Client: My starting design is a 63-residue minibinder against lactoylglutathione lyase.

Target: MSLSAEEVSAACAEPDPSTADFIMQQTMYRIKDPKASLNFYTRVLGMRLLKKFDFPEAKFSLYFMGYEAKEDIPTDEKERTKWCFSRRATIELTHNWGTESDPDFKGYHNGNSDPRGFGHIGLAVPDVEAACERFEKLGVKFVKKPNEGRMKGLAFVQDPDGYWIEILNGGNLTAM

Starting design: SKSLFDEEQKRFIFNRAKRIIIEYFGKDAVTDEELERLVEYYAERSNTIEEVISGILKVVRSK

Folding the sequences together gives this model.
């Protein structure tokens, strides 16, 4: 049953002042092959590696990706870790060692089939058609091209693990 | 020696280490009291957050 406007308003609360400085810091993905993912997120999407962590005691690594200028990344490792965890909208790529070479590993579920769960992240880009033309040339897999179906001017692509990424125009990005 | 980490950083380390421990070693691998003591111990002997966590994980793995 659809909520009425009154029900929606009643379900929402004013944010507590203690949350005024909260940021959405990360979305975590489990990945099969970090070489493939690093190439995709840097070469295709234009992100940078913000910080890599290795935890051999538990046999996994983390790769934080995001849209940050190279000159803003600290060279001091202690400062880099602190800086990394205060960046907005990062992606935490989690690699459990061995998944990249295990012939019995079928990959991670992306939530867009039964059982449904997490859907996708979205990237706002200045020109969806230009970006997607470039993605096609780079061999990116599409779930939906920008002029297909009912949602014109919007696309869905997949990363190497099949996670969906919505490609949308955020309005006046090129005007700013 | 004095820790290079303030109380907020130690809380961050605690929470992150606990999540890693639960994921990779199980929810009963360490008590919160033991984890708090490990955080204090390694915070005084480490230069980075990840070094503190690695030290803790070494102890938990060895159990």
């Amino acid at each position: 049953m659809s909520l009425s406007a009154e029900e929606v308003s009643a379900a929402c609360a004013e944010p507590d002042p203690s949350t005024a400085d909260f940021i959405m810091q990360q979305t975590m993905y489990r990945i099969k092959d970090p070489k493939a993912s690093l190439n995709f997120y840097t070469r295709v999407l234009g992100m940078r590696l913000l910080k890599k962590f290795d935890f051999p005691e538990a046999k996994f690594s983390l790769y934080f990706m995001g849209y940050e200028a190279k000159e803003d990344i600290p060279t001091d490792e202690k400062e880099r870790t602190k800086w990394c965890f205060s960046r907005r909208a990062t992606i935490e790529l989690t690699h459990n060692w061995g998944t990249e070479s295990d012939p019995d590993f079928k990959g991670y579920h992306n939530g867009n089939s039964d059982p449904r769960g997490f859907g996708h992240i979205g990237l706002a880009v200045p020109d969806v058609e230009a970006a997607c033309e470039r993605f096609e040339k780079l061999g990116v897999k599409f779930v939906k091209k920008p002029n297909e179906g009912r949602m014109k001017g919007l696309a869905f692509v997949q990363d190497p693990d099949g996670y969906w990424i919505e490609i949308l125009n955020g309005g006046n990005l090129t005007a700013m | 020696s004095k820790s290079l980490f303030d109380e907020e950083q130690k809380r961050f380390i605690f929470n992150r280490a606990k999540r890693i421990i639960i994921e990779y070693f199980g929810k009963d691998a360490v008590t919160d009291e033991e984890l708090e003591r490990l955080v204090e111990y390694y915070a005084e002997r480490s230069n980075t957050i990840e070094e503190v966590i690695s030290g803790i994980l070494k102890v938990v793995r060895s159990k």

How does it sit?

Consultant: The structures and binding effects are all computed rather than measured, and may be mistaken. Helices 1 and 3 of the binder meet a surface rich in phenylalanines. On helix 1, Phe12 and Arg16 rest on target Phe85, while Ile20 and Tyr24 cover target Phe60. On helix 3, Glu50, Ile53 and Leu57 lie against target Phe55. Salt bridges reach the target's Arg30, Lys51 and Glu92.

Client: What does Y24R do? Binder Tyr24 touches target Ala58, Phe60 and Asn96, and hydrogen-bonds to that asparagine.

Consultant: It is strongly disfavored by the calculation, and no reliable pose emerges. Trading a rigid ring for a flexible, charged chain may cost packing that nothing else in this variant makes up for.

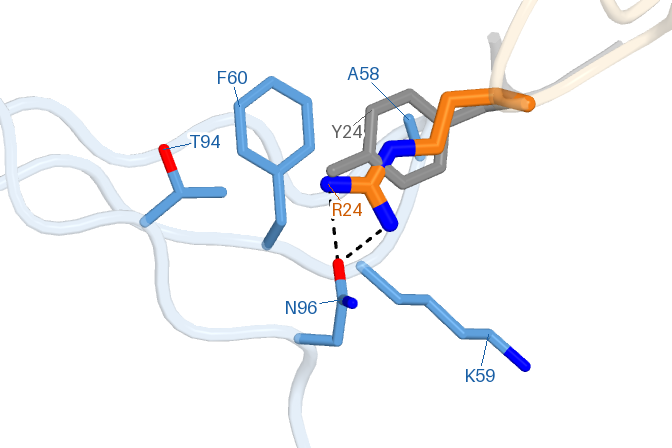
Y24R near target Ala58, Phe60 and Asn96, with the old side chain gray, the new one orange and target residues blue. In every panel, a dashed line is a polar contact in that particular model; the text follows the consensus of the predictions, so the two can differ.

Client: And F25D? Binder Phe25 rests against target Ala58.

Consultant: That is predicted to impair binding severely. The binder's placement becomes uncertain, but a carboxylate is probably a poor partner for alanine's methyl group.

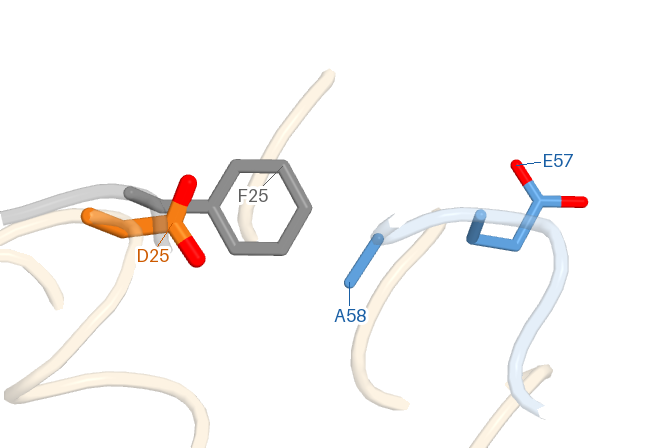
F25D beside target Glu57 and Ala58.

Client: What about R16P+Y24F? Binder Arg16 touches target Phe85 and pairs with Glu92, while Tyr24 bonds to target Asn96.

Consultant: The pair is computed to be highly unfavorable, with no dependable pose. Proline may disrupt helix 1, and phenylalanine lacks tyrosine's hydroxyl, but their effects cannot be separated.

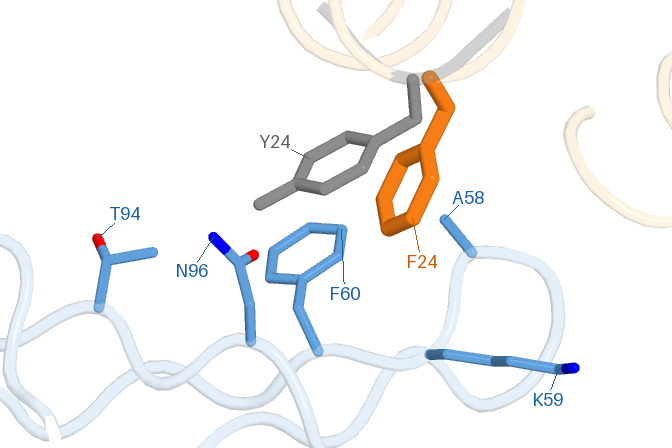
Y24F laid onto the earlier design's pose, near target Phe60 and Asn96.

Client: How does E50D+R61N fare? Binder Glu50 pairs with target Lys51, bonds to Thr81 and touches Phe53 and Phe55. Binder Arg61 lies against target Glu57.

Consultant: The calculation strongly disfavors it. The new contacts are unresolved, though both replacements are shorter and may fail to reach their partners.

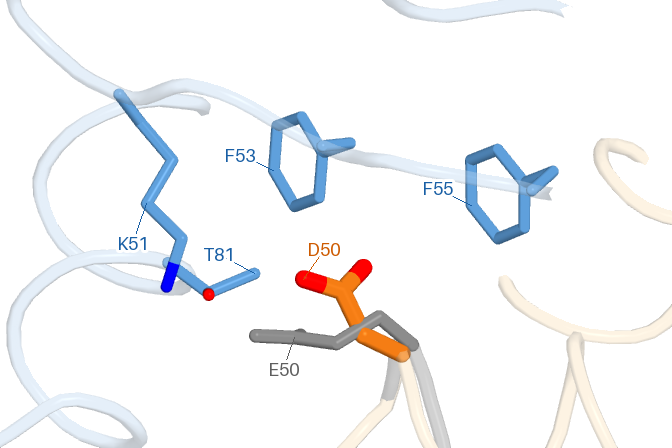
E50D laid onto the earlier design's pose, near target Lys51, Phe53, Phe55 and Thr81.

Client: Y24T+F25R changes both binder rings that touch target Ala58. What happens?

Consultant: Binding is predicted to be greatly impaired, and the complex has no clear arrangement. Removing adjacent aromatic rings plausibly strips too much nonpolar surface from this end of helix 1.

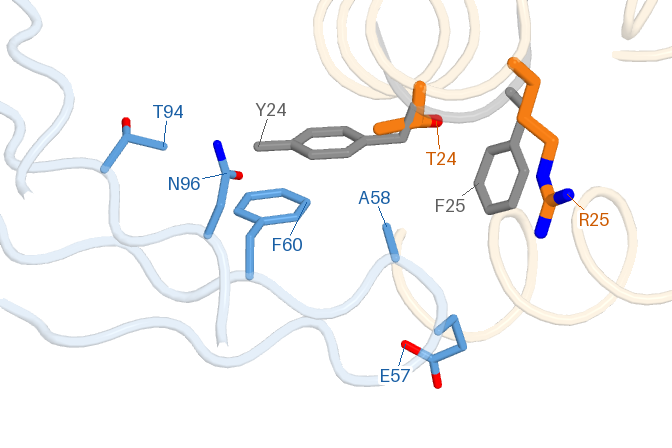
Y24T+F25R laid onto the earlier design's pose, near target Ala58, Phe60 and Asn96.

Client: And Y24L+T48E? Binder Tyr24 covers target Phe60, while Thr48, in a binder loop, only grazes target Lys78.

Consultant: This is computed to be very unfavorable, leaving the pose in doubt. Leucine is hydrophobic but cannot hydrogen-bond to target Asn96 through its side chain. That may matter, although the loop edit could also contribute.

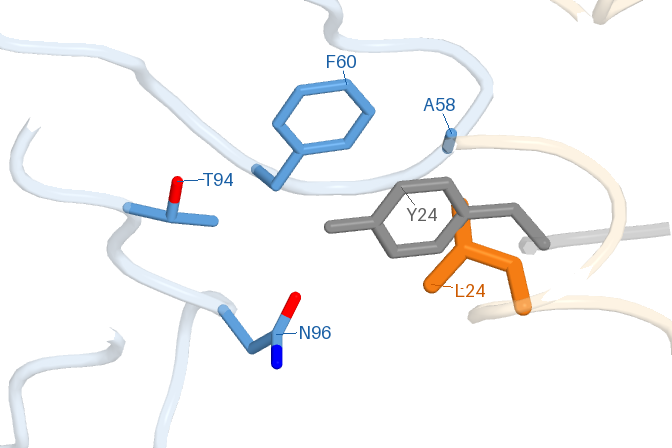
Y24L near target Ala58, Phe60 and Asn96.

Client: What about E50Y alone, at the binder glutamate that pairs with target Lys51?

Consultant: It is disfavored by the calculation. No trustworthy contacts emerge, but the result suggests that a ring near the target's phenylalanines does not compensate for losing the salt bridge.

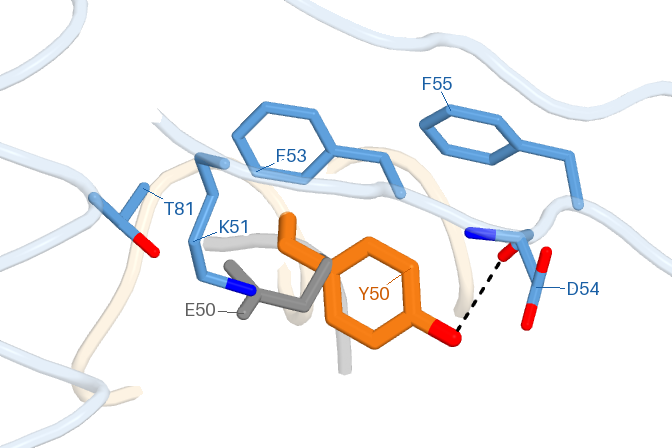
E50Y near target Lys51, Phe53 and Phe55.

Client: R16E+F25Y alters the binder's contacts with target Phe85, Glu92 and Ala58. How does it compare?

Consultant: It is predicted to impair binding sharply, and no settled pose results. The new glutamate could repel target Glu92, though the added hydroxyl at binder position 25 may share the blame.

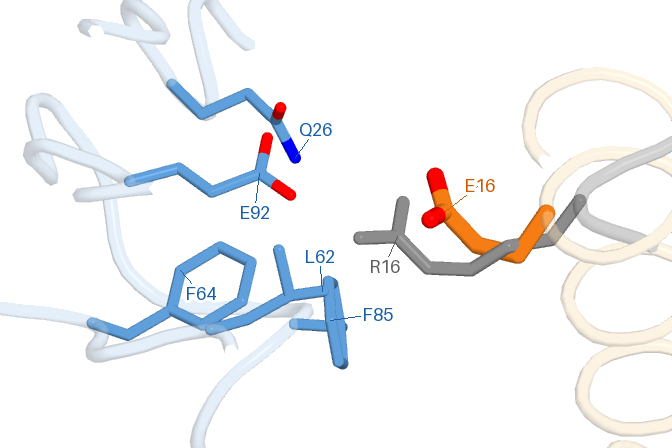
R16E near target Leu62, Phe85 and Glu92.

Client: And Y24G+S54K? Binder Tyr24 meets target Phe60 and Asn96, while binder Ser54 just brushes target Asp54, Phe55 and Glu57.

Consultant: The calculation heavily disfavors this variant and cannot place it reliably. Glycine removes the side chain and tends to loosen helices, which may be explanation enough. The lysine's share is unknown.

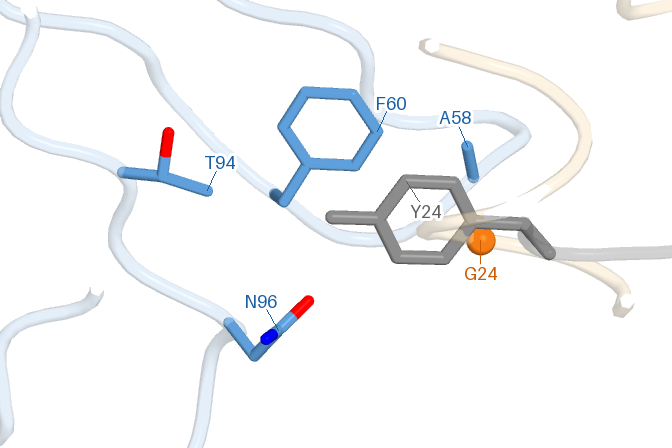
Y24G near target Ala58, Phe60 and Asn96.

Client: What of F25Y+E50G, at binder residues that meet target Ala58 and Lys51, respectively?

Consultant: Together they are computed to be strongly unfavorable. The geometry is uncertain, but glycine cannot keep the salt bridge and may weaken helix 3, on top of any cost from the tyrosine.

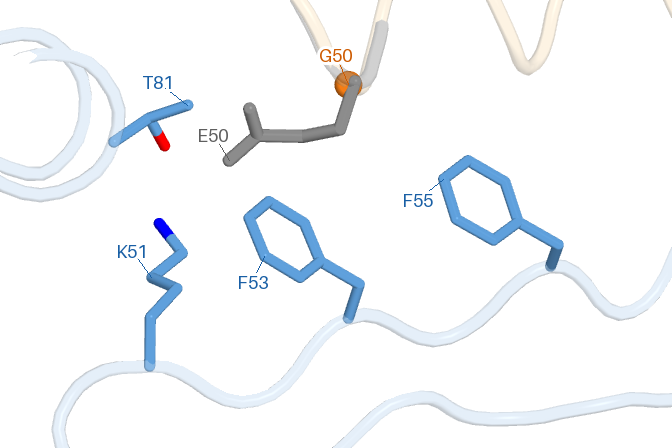
E50G laid onto the earlier design's pose, near target Lys51, Phe53 and Phe55.

Client: How about F12W+E23W? Binder Phe12 sits on target Phe85, and binder Glu23 pairs with target Arg30.

Consultant: These edits are predicted to impair binding greatly, with no convincing pose. Two bulky indoles might crowd the interface, and a charge pair is given up too.

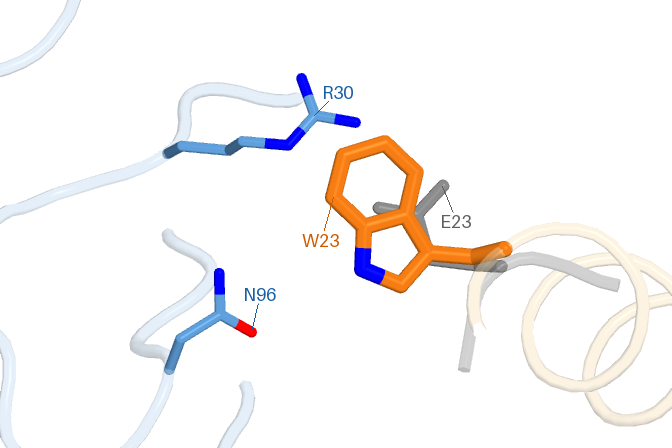
E23W near target Arg30 and Asn96.

Client: And I20A+F25Y? Binder Ile20 touches target Phe60, and binder Phe25 touches target Ala58.

Consultant: The calculation disfavors the pair. Its placement is unclear, but alanine probably covers less of the target's ring. Again, the tyrosine's effect is not isolated.

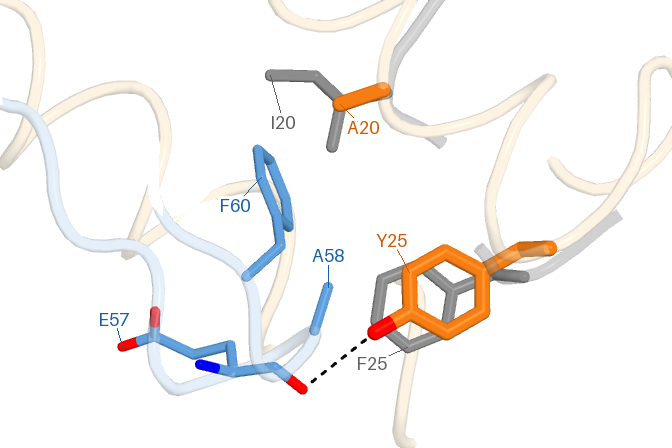
I20A+F25Y near target Glu57, Ala58 and Phe60.

Client: What does Y24D do where the binder's ring meets target Ala58, Phe60 and Asn96?

Consultant: It is computed to be highly unfavorable. With no reliable structure, I can only infer that aspartate is too short to replace the ring and brings charge close to nonpolar surface.

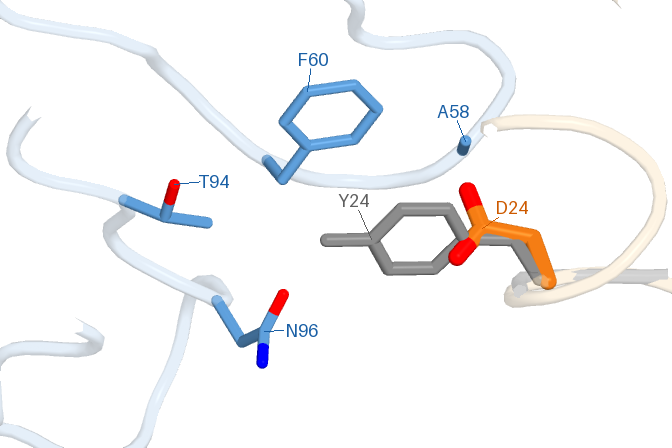
Y24D laid onto the earlier design's pose, near target Ala58, Phe60 and Asn96.

Client: And Y24R+S54D, replacing that same ring and the binder serine that skims target Asp54, Phe55 and Glu57?

Consultant: It is predicted to impair binding, so the start remains the best design so far. The pose is unresolved, and the new aspartate may sit poorly near two target acids. Still, the setback is smaller than with Y24R alone.

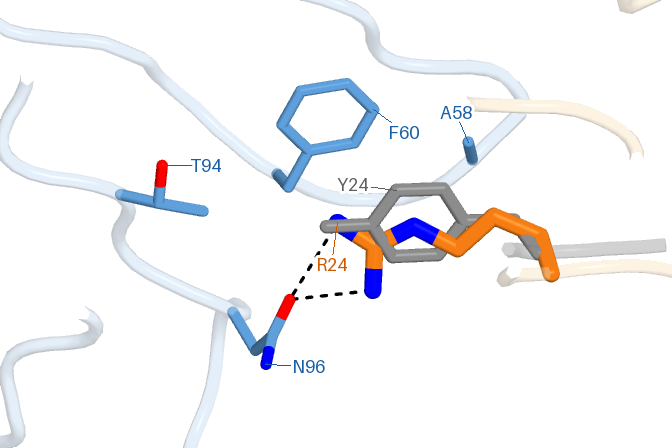
Y24R near target Ala58, Phe60, Thr94 and Asn96.

Client: What about Q9D? Binder Gln9, on helix 1, has no lasting contact with the target.

Consultant: This edit is favored by the calculation and is carried forward. Asp9 forms a salt bridge with target Lys82, so the gain likely comes from adding a charge pair without giving up an existing contact.

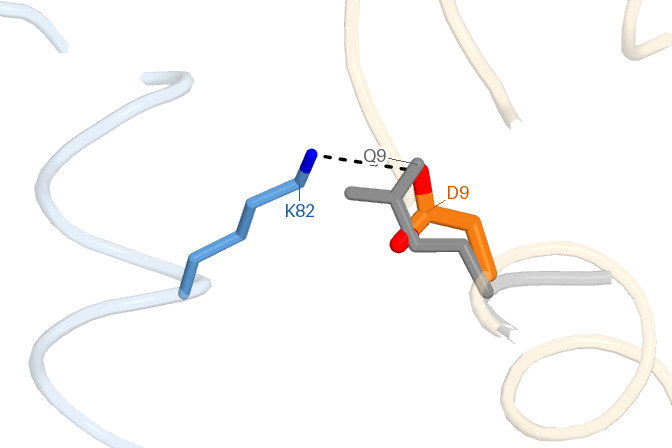
Q9D beside target Lys82.

Client: With Q9D in place, how does R16F+N47E do? Binder Arg16 meets target Phe85 and Glu92, and binder Asn47, in a loop, scarcely reaches target Lys78.

Consultant: It is predicted to improve binding, and both edits join the best design so far. Phe16 nestles among target Phe53, Phe55, Leu62 and Phe85, while Glu47 makes no steady contact. Binder Arg19 gains a hydrogen bond to target Gln26, and binder Ile20 now touches target Phe55 as binder Glu50 loses that contact. Filling a hydrophobic pocket probably outweighs the lost salt bridge, though neither edit is tested alone.

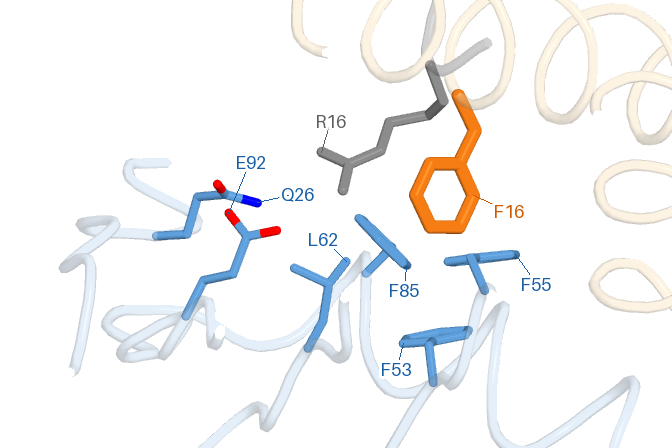
R16F near target Phe53, Phe55, Leu62, Phe85 and Glu92.

Client: From there, what about I20M+F25Y? Binder Ile20 lies on target Phe55 and Phe60, and binder Phe25 on target Ala58.

Consultant: The calculation strongly disfavors it, so neither edit is kept. Met20 touches the same two rings, while Tyr25 exchanges the alanine contact for a hydrogen bond to the backbone of target Glu57. Those contacts do not readily explain so large a loss.

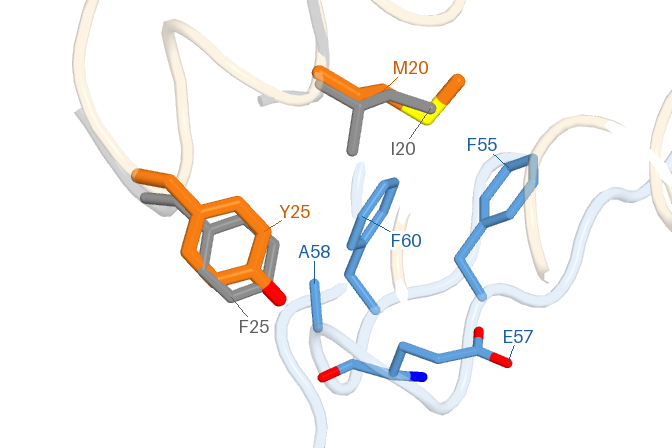
I20M+F25Y near target Phe55, Glu57, Ala58 and Phe60.

Client: And Y24V? In the best design so far, Tyr24 touches target Ala58 and Phe60 and bonds to Asn96.

Consultant: It is computed to be very unfavorable and is dropped. Val24 keeps both nonpolar contacts but loses the hydrogen bond. Binder Arg19 also lets go of target Gln26, and binder Phe25 of target Ala58. This suggests that position 24 needs reach and a polar tip as well as packing.

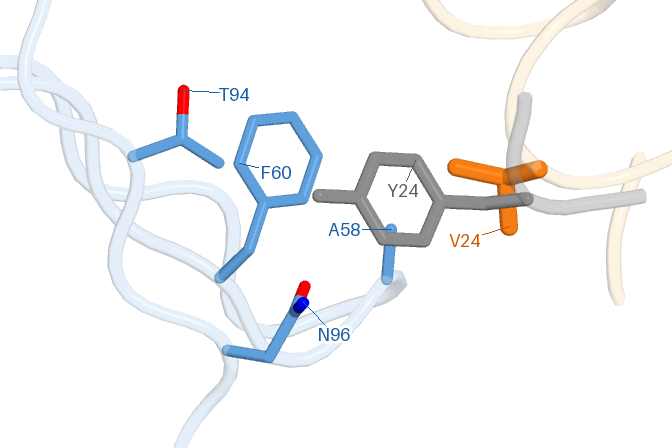
Y24V near target Ala58, Phe60 and Asn96.

Client: What about Y24R+S54N? Binder Tyr24 has those same contacts, and binder Ser54 now hydrogen-bonds to target Glu57.

Consultant: The pair is computed to be favorable, and both edits are kept. Arg24 lies on target Phe60 and preserves the bond to Asn96. Binder Asn54 bonds to the backbone of target Asp54 and touches Phe55 and Pro56. Binder Asp9 and Phe12 gain contacts with target Lys78 and Lys82, respectively, and binder Arg61 pairs with target Glu57, while binder Glu23 loses its bridge to target Arg30.

Arginine's long chain and polar tip appear able to stand in for tyrosine here. Since Y24R is disfavored in the starting design, it probably depends on Asn54, the edits already carried forward, or both.

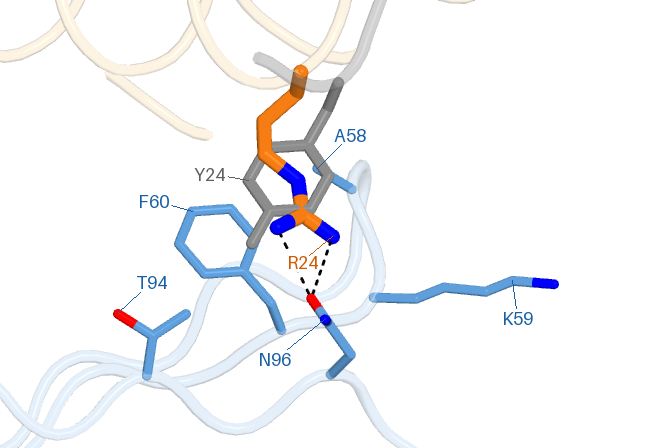
Y24R near target Lys59, Phe60 and Asn96.

Client: Which design comes out best overall?

Consultant: The one carrying Q9D+R16F+Y24R+N47E+S54N. It is predicted to improve binding greatly over the start, and its interface is modelled with confidence.

Its sequence is: SKSLFDEEDKRFIFNFAKRIIIERFGKDAVTDEELERLVEYYAERSETIEEVINGILKVVRSK

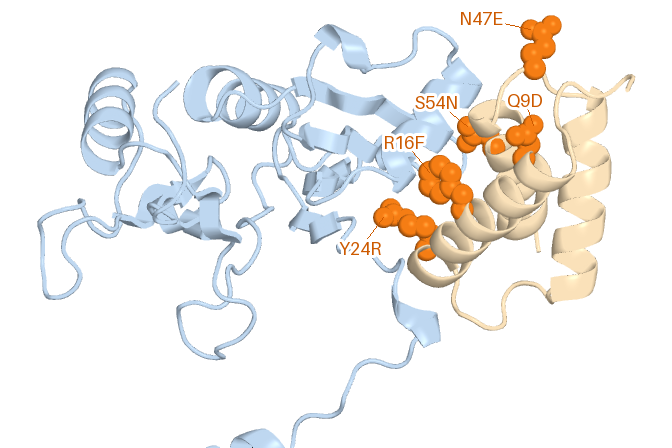
The whole final complex, with the target pale blue, the binder pale orange and side chains that differ from the start as orange spheres.

Client: So what does this target want from a binder?

Consultant: The predictions favor a hydrophobic center. On helix 1, that means Phe12 against target Phe85, Phe16 in the neighboring aromatic pocket, Ile20 across target Phe55 and Phe60, and Phe25 on target Ala58. On helix 3, Ile53 and Leu57 add cover for target Phe55.

Around that center they favor matched polar groups: an acid at binder position 9 for target Lys78 and Lys82, glutamate at 50 for target Lys51, and arginines at 19 and 61 for target Glu92 and Glu57. Binder position 24 appears to need a long side chain that both lies on target Phe60 and bonds to Asn96. Tyrosine serves, as does arginine in the final combination, which includes asparagine at 54.

They argue against short or purely aliphatic residues at 24, an acid at 25 and replacing Glu50. Tyrosine at 25, tryptophans at 12 and 23, and proline or glycine in the contact helices also look best avoided, though that evidence comes only from paired edits.